# Reshaping a nanobody against an LCCL domain-containing protein

The target is a bacterial LCCL domain-containing protein, possibly a single domain of it. The nanobody is modelled against two helices and their adjoining loops near the start of the chain.

Target sequence: MKVVQDLIAYFDRRGKLSRRQLKKLLDQNSVASEAPPNMHGLCEKIGAVYYFRITGVIEGQLWGTDIYSGDSALGAAAVHVGLLKPGKTGIFRVTVVTPPEKFPGTERNGVTSTEYGSYQYAWQLAAV

Starting nanobody: QVQLQESGGGLVQAGGSLRLSCAASGNVFSLFLMGWYRQAPGKERELVAGITLDGDTGYADSVKGRFTISRDNAKNTVYLQMNSLKPEDTAVYYCAVIAILNRLDLSFGDYWGQGTQVTVSS

This is the structural model for those sequences.
């Protein structure tokens, strides 16, 4: 993962970068990484931010709604949350967040997520 | 393209101070984001301090209150003033810059310095 990404993320979180600048930076510099299947091993610091290139899928293990457990599939989450259609690719900001008390299971946008109780790792997506 | 030259590293006693400089040269419109990173042996490179074009700053918790990042736009130079140095600050320090190359189409480039060694003895 490129070290420059955390400099961008630090100021992005503080509202110091415009949407246009951020998108241009991410597109030009390959700062966005190809998404891993899920966030395993990436959720240890609350507030950590990653920029991933994600391809939407309807398959994969998914727990939660809007906030997903650490093992949840990134491609399925992007479709479930409504930010990406299956088969399409986009750049997303993934933020590690405080886990909720439980992860609700729902069916949204052709993807079903499973209900789960407490889990130590959680994240959410936003479009860039 | 853009070249970065770091300077100011060296050996210093704990409690001492050093000032690192990073001068950018080459075909650049402005320095949009700048940061100082460090890498100790056997560890991953980590962000230490950053500064925006508008002068907003940020610091890693481990250096907050001891280190100060600043910039001189006329000289295309970024500085890291390091005070109250500790042995755990020993690392190679790298300057990183995101530069605007062409204002009209918002062309960006990212650049790294070669690193400068900072060694803090007990």
């Amino acid at each position: 993962m490129k070290v420059v990404q955390d400099l961008i993320a630090y100021f992005d979180r503080r509202g110091k970068l415009s949407r246009r600048q951020l998108k241009k930076l991410l597109d030009q510099n390959s700062v966005a990484s190809e998404a891993p299947p899920n966030m395993h091993g990436l959720c240890e610091k609350i507030g950590a931010v990653y920029y991933f290139r994600i391809t939407g899928v309807i398959e994969g293990q998914l727990w939660g709604t809007d906030i997903y457990s650490g093992d949840s599939a990134l491609g399925a989450a992007a479709v479930h949350v409504g930010l990406l259609k299956p088969g399409k690719t986009g750049i997303f900001r993934v933020t590690v967040v405080t886990p909720p008390e439980k992860f609700p299971g729902t069916e949204r946008n052709g993807v079903t997520s499973t209900e789960y109780g407490s889990y130590q790792y959680a994240w959410q997506l936003a479009a860039v | 393209q853009v070249q970065l030259q770091e300077s100011g590293g060296g050996l210093v006693q704990a409690g001492g101070s050093l000032r690192l400089s990073c001068a950018a040269s080459g075909n650049v419109f402005s320095l949009f984001l700048m940061g100082w990173y460090r890498q100790a042996p056997g560890k991953e490179r980590e962000l230490v301090a950053g500064i925006t074009l508008d002068g907003d700053t940020g610091y890693a918790d481990s250096v907050k209150g001891r280190f100060t990042i600043s910039r001189d736009n006329a000289k295309n130079t970024v500085y890291l003033q390091m005070n109250s140095l500790k042995p755990e600050d020993t690392a190679v320090y790298y300057c990183a810059v995101i530069a605007i190359l062409n204002r009209l189409d918002l062309s960006f480039g990212d650049y790294w310095g070669q690193g400068t060694q900072v060694t803090v003895s007990s």

Numbering runs sequentially along each chain and follows no antibody scheme. All structures and outcomes here come from computation, not experiment. Each variant is built on and compared with the current lead, initially the starting nanobody.

## 1. F32D and F108L

Binder Phe32, in CDR1, rests against target Leu17 and Gln21. Phe108, in CDR3, meets target Lys24 and Leu25, and its backbone hydrogen-bonds to Gln28. What do aspartate and leucine do here?

Prediction: Affinity is lower, and the complex cannot be modelled reliably. Losing aromatic surface beside the target's leucines may be responsible.

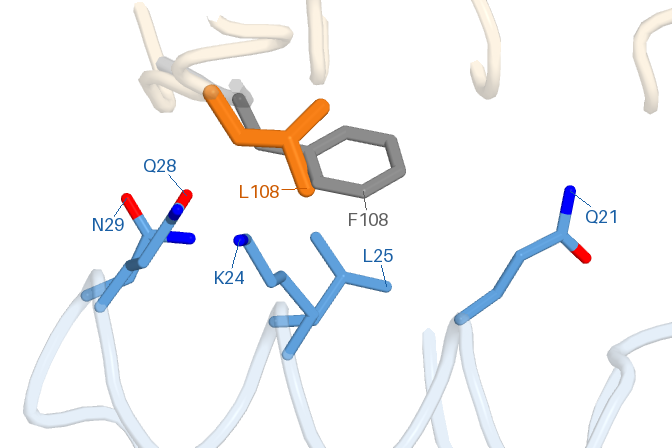
F108L overlaid on the earlier pose near target Gln21, Lys24, Leu25, Gln28 and Asn29, with the old side chain gray, the new one orange and target residues blue. Each close-up shows one of several predicted models, with close polar atoms joined by dashes; the description keeps to bonds found in a majority of the models.

## 2. M34S and T57D

Binder Met34 (CDR1) grazes target Leu7, and Thr57 (CDR2) grazes target Phe11. How do serine and aspartate compare?

Prediction: The pair is expected to help, and this becomes the current lead. Both contacts stay marginal, leaving the gain unexplained.

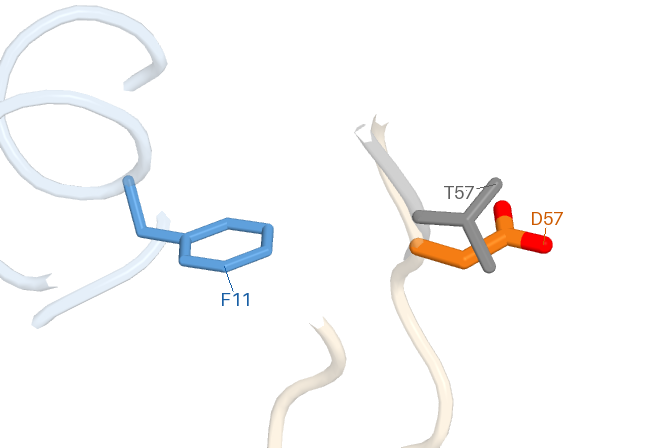
T57D beside target Phe11.

## 3. F32H and F108T

Binder Phe32 lies against target Leu17 and Gln21, and Phe108 against target Lys24 and Leu25. What happens with histidine and threonine?

Prediction: Affinity falls, with no dependable pose. These smaller, more polar residues probably cover the leucines less well, though their effects cannot be separated.

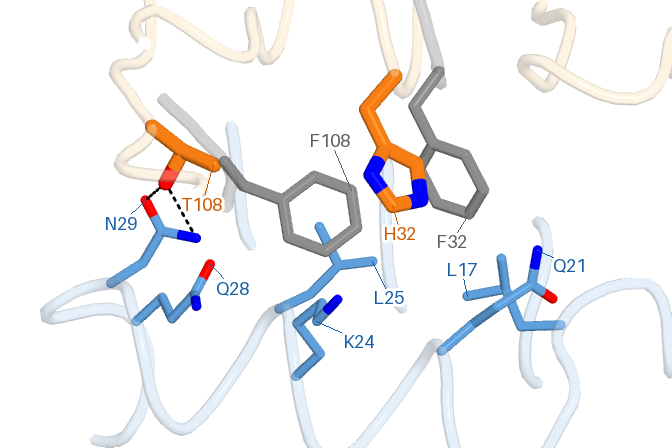
F108T and F32H with target Leu17, Gln21, Lys24 and Leu25.

## 4. Y59G and D110L

The backbone of binder Tyr59 (CDR2) hydrogen-bonds to target Tyr10, while Asp110 (CDR3) sits against target Val4. What follows from glycine and leucine?

Prediction: Affinity is higher, and both substitutions carry forward. Gly59 keeps the backbone bond, which needs no side chain. Leu110 still meets Val4, plausibly a better partner for that nonpolar residue than a charged aspartate.

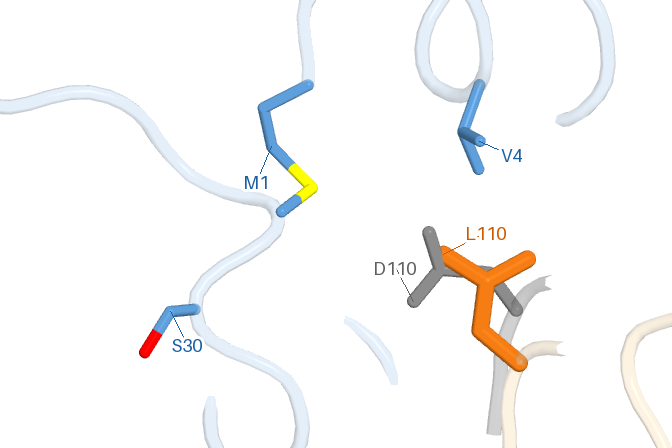
D110L near target Met1, Val4 and Ser30.

## 5. G35R and I98W

Binder Gly35 (CDR1) just reaches target Leu7, and Ile98 (CDR3) nestles against target Ile8 and Leu25. How do larger side chains fare?

Prediction: They are expected to hurt badly, and no reliable pose emerges. Arginine, tryptophan or both may crowd the hydrophobic face of the helices.

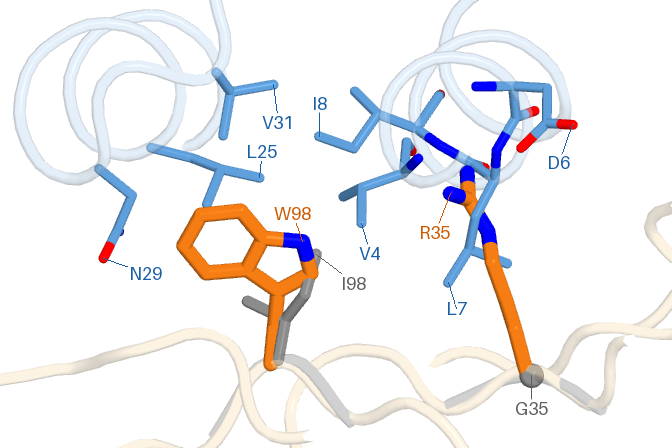
I98W and G35R overlaid on the earlier pose, near target residues including Leu7, Ile8 and Leu25.

## 6. F32T and L106A

Binder Phe32 covers target Leu17 and Gln21, while Leu106 (CDR3) skims target Arg20, Gln21, Lys24 and Gln28. What does shrinking both do?

Prediction: Affinity is far lower, and the binder's placement is uncertain. Every variant replacing Phe32 has done worse, suggesting that its ring matters, although it is never changed alone.

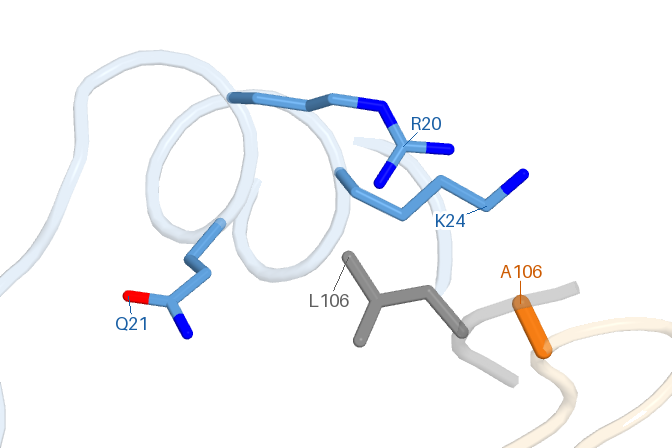
L106A overlaid on the earlier pose beside target Arg20, Gln21 and Lys24.

## 7. L33F and I98A

Binder Leu33 (CDR1) contacts target Ile8, Phe11 and Leu17, and Ile98 contacts target Ile8 and Leu25. What if the first grows and the second shrinks?

Prediction: Affinity drops sharply, without a trustworthy model of the complex. Both new residues are nonpolar, so this patch probably depends on shape as well as hydrophobicity.

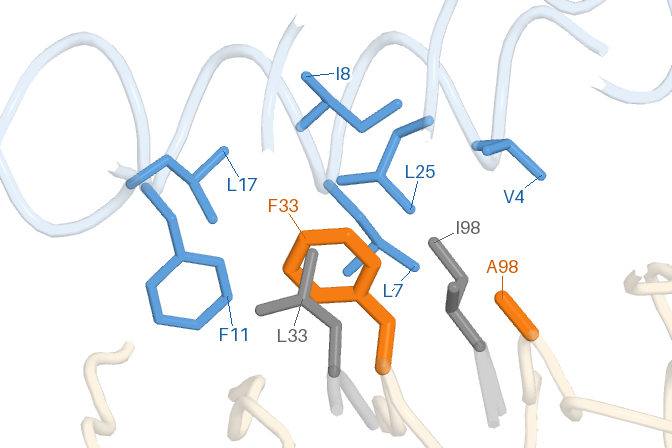
L33F and I98A with target Ile8, Phe11, Leu17 and Leu25.

## 8. T52N and L106G

Binder Thr52 (CDR2) leans on target Phe11, and Leu106 lightly brushes target Arg20, Gln21, Lys24 and Gln28. What do asparagine and glycine bring?

Prediction: Affinity is about unchanged, so the current lead stays. Asn52 retains the Phe11 contact, Gly106 grazes Lys24 and Gln28, and binder Leu110 gains target Asn29. Apparently little close packing is given up.

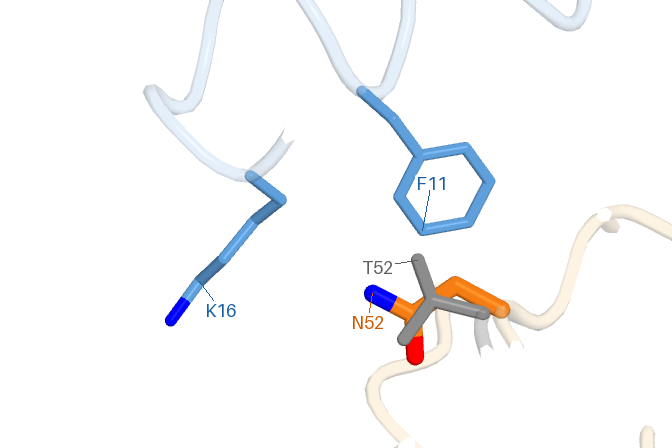
T52N beside target Phe11 and Lys16.

## 9. S34L and G109L

Binder Ser34 has only slight contact with target Leu7, as does Gly109 (CDR3) with target Asn29. What does leucine do at both positions?

Prediction: This is expected to hurt greatly, and the pose is unresolved. Position 34 previously accommodated a bulky methionine, so the likelier cause may be lost space or backbone freedom at 109.

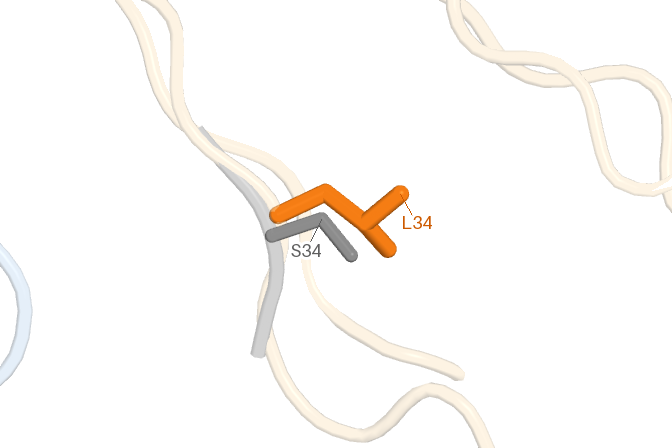
S34L, with no target residue near enough to draw.

## 10. T52F and D56S

Binder Thr52 touches target Phe11, while Asp56 (CDR2) lies against target Lys16 and forms a salt bridge with it. How do phenylalanine and serine compare?

Prediction: Affinity rises, making this the current lead. Phe52 spans target Phe11, Lys16 and Leu17. Ser56 only skims the surface, but binder Asp54 takes over the salt bridge. Binder Leu106 and Leu110 gain target Arg20 and Met1, respectively, while Leu33 loses target Leu17 and Gly59 loses its bond to target Tyr10. Broader coverage by the ring, with the lysine still paired, probably outweighs those losses.

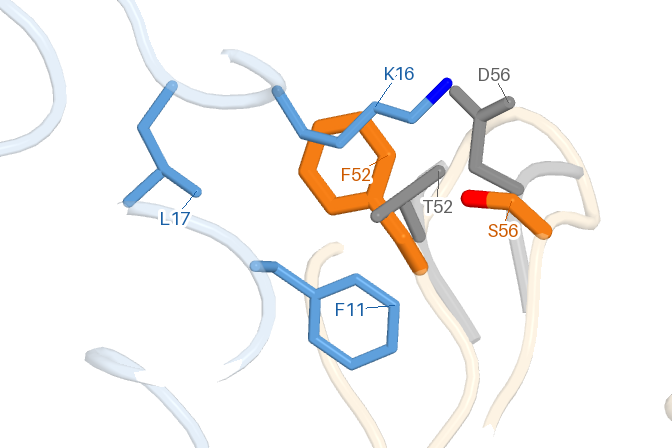
T52F and D56S with target Phe11, Lys16 and Leu17.

## 11. F52T and L110D

Binder Phe52 covers target Phe11, Lys16 and Leu17, and Leu110 meets target Met1, Val4 and Asn29. What if both revert?

Prediction: Reverting is expected to hurt. Thr52 keeps only Phe11, and Asp110 only Val4. Other contacts come and go, with the Lys16 salt bridge among the losses. Reduced nonpolar coverage is a likely cause.

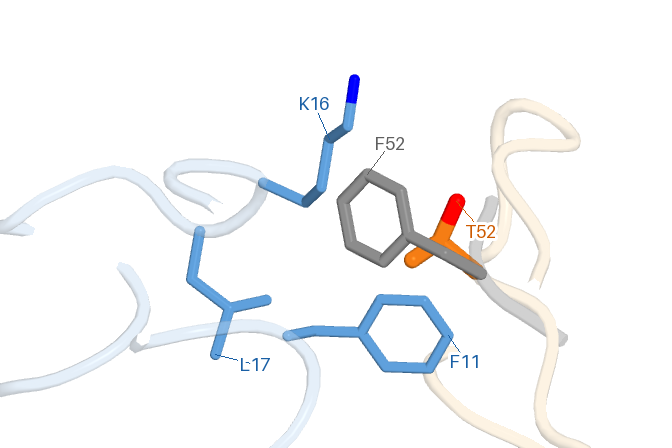
F52T beside target Phe11, Lys16 and Leu17.

## 12. G35V and S56Y

Binder Gly35 grazes target Leu7, and Ser56 grazes target Phe11 and Lys16. What comes of adding a branched side chain and a ring?

Prediction: Affinity is much lower, with no convincing pose. Both variants enlarging Gly35 fare badly, hinting at limited room, though Tyr56 could also interfere.

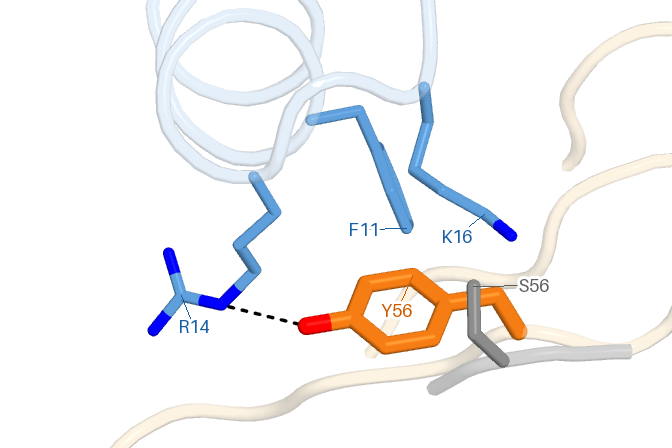
S56Y near target Phe11, Arg14 and Lys16.

## 13. F52T and L106G

Binder Phe52 spans target Phe11, Lys16 and Leu17, and Leu106 now rests on target Arg20 and Gln21. How does trimming both play out?

Prediction: It is expected to hurt severely. Thr52 holds only Phe11, Gly106 scarcely reaches target Lys24, and the Lys16 salt bridge disappears, despite some new contacts elsewhere. Glycine was tolerated in variant 8, so Leu106 may matter more once it lies closer to the target.

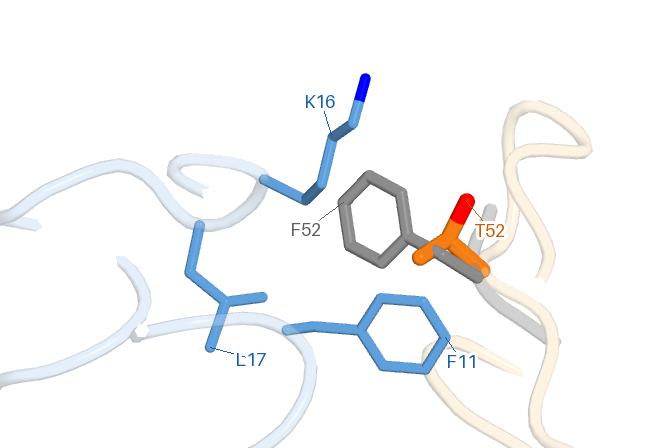
F52T with target Phe11, Lys16 and Leu17.

## 14. S107I

Binder Ser107 (CDR3) makes glancing contact with target Gln28. What does isoleucine do there?

Prediction: Affinity is higher, and the variant becomes the current lead. Ile107 itself still only brushes Gln28. The backbone of binder Leu106 gains a hydrogen bond to that residue, while that of Asp105 loses one to target Lys24. The branched side chain may act indirectly by shaping the loop.

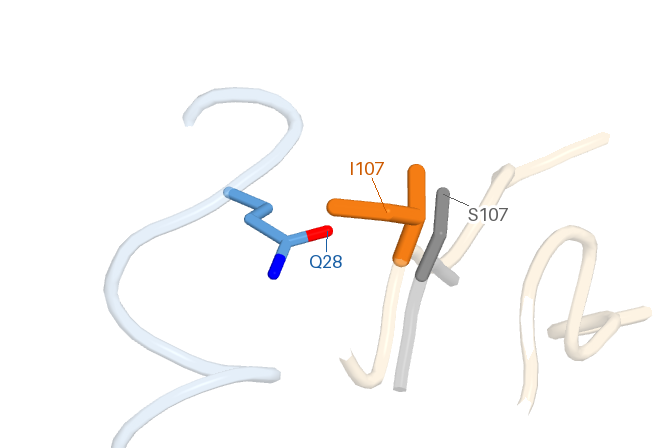
S107I beside target Gln28.

## 15. D57E and I98V

Binder Asp57 lightly touches target Tyr10 and Phe11, and Ile98 fits against target Ile8 and Leu25. What if the first gains a carbon and the second loses one?

Prediction: Affinity is lower. Glu57 remains peripheral, and Val98 keeps Leu25 but loses Ile8. That gap probably costs more than a new hydrogen bond from binder Ser56 to target Lys16 returns.

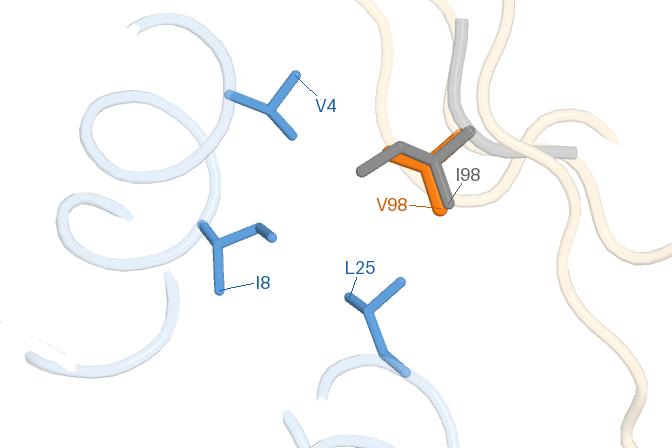
I98V near target Val4, Ile8 and Leu25.

## What this target wants from a binder

Variant 14 is the best overall, with predicted affinity far above the start and a confidently modelled interface. It carries M34S, T52F, D56S, T57D, Y59G, S107I and D110L.

Final nanobody: QVQLQESGGGLVQAGGSLRLSCAASGNVFSLFLSGWYRQAPGKERELVAGIFLDGSDGGADSVKGRFTISRDNAKNTVYLQMNSLKPEDTAVYYCAVIAILNRLDLIFGLYWGQGTQVTVSS

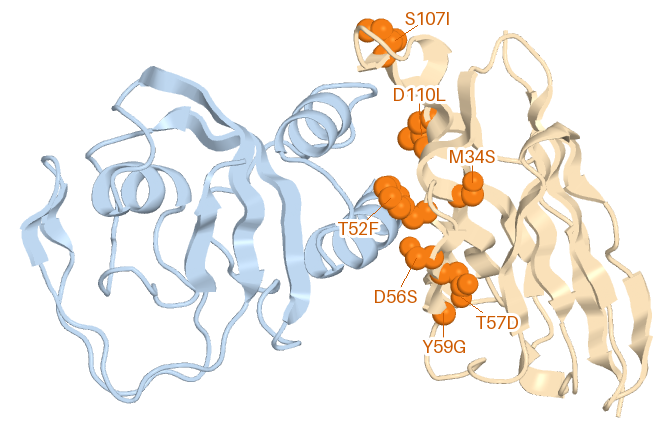
The final complex, with the target pale blue, the binder pale orange and side chains that differ from the start as orange spheres.

Most substitutions came in pairs, so individual preferences are inferences. The predictions favor a closely fitted hydrophobic center: binder Leu33 and Ile98 over target Leu7, Ile8, Phe11 and Leu25, flanked by the rings of binder Phe32, Phe52 and Phe108. They also favor leucine at binder positions 106 and 110, isoleucine at 107, and an acidic partner for target Lys16, here Asp54. The binder's framework residues Tyr37, Leu47 and Trp112, never varied, cover target Val3, Val4, Asp6 and Leu7.

The predictions argue against small or polar replacements for binder Phe32, Phe52 and Phe108, against resizing Ile98 in either direction, and against adding bulk at Leu33, Gly35 or Gly109.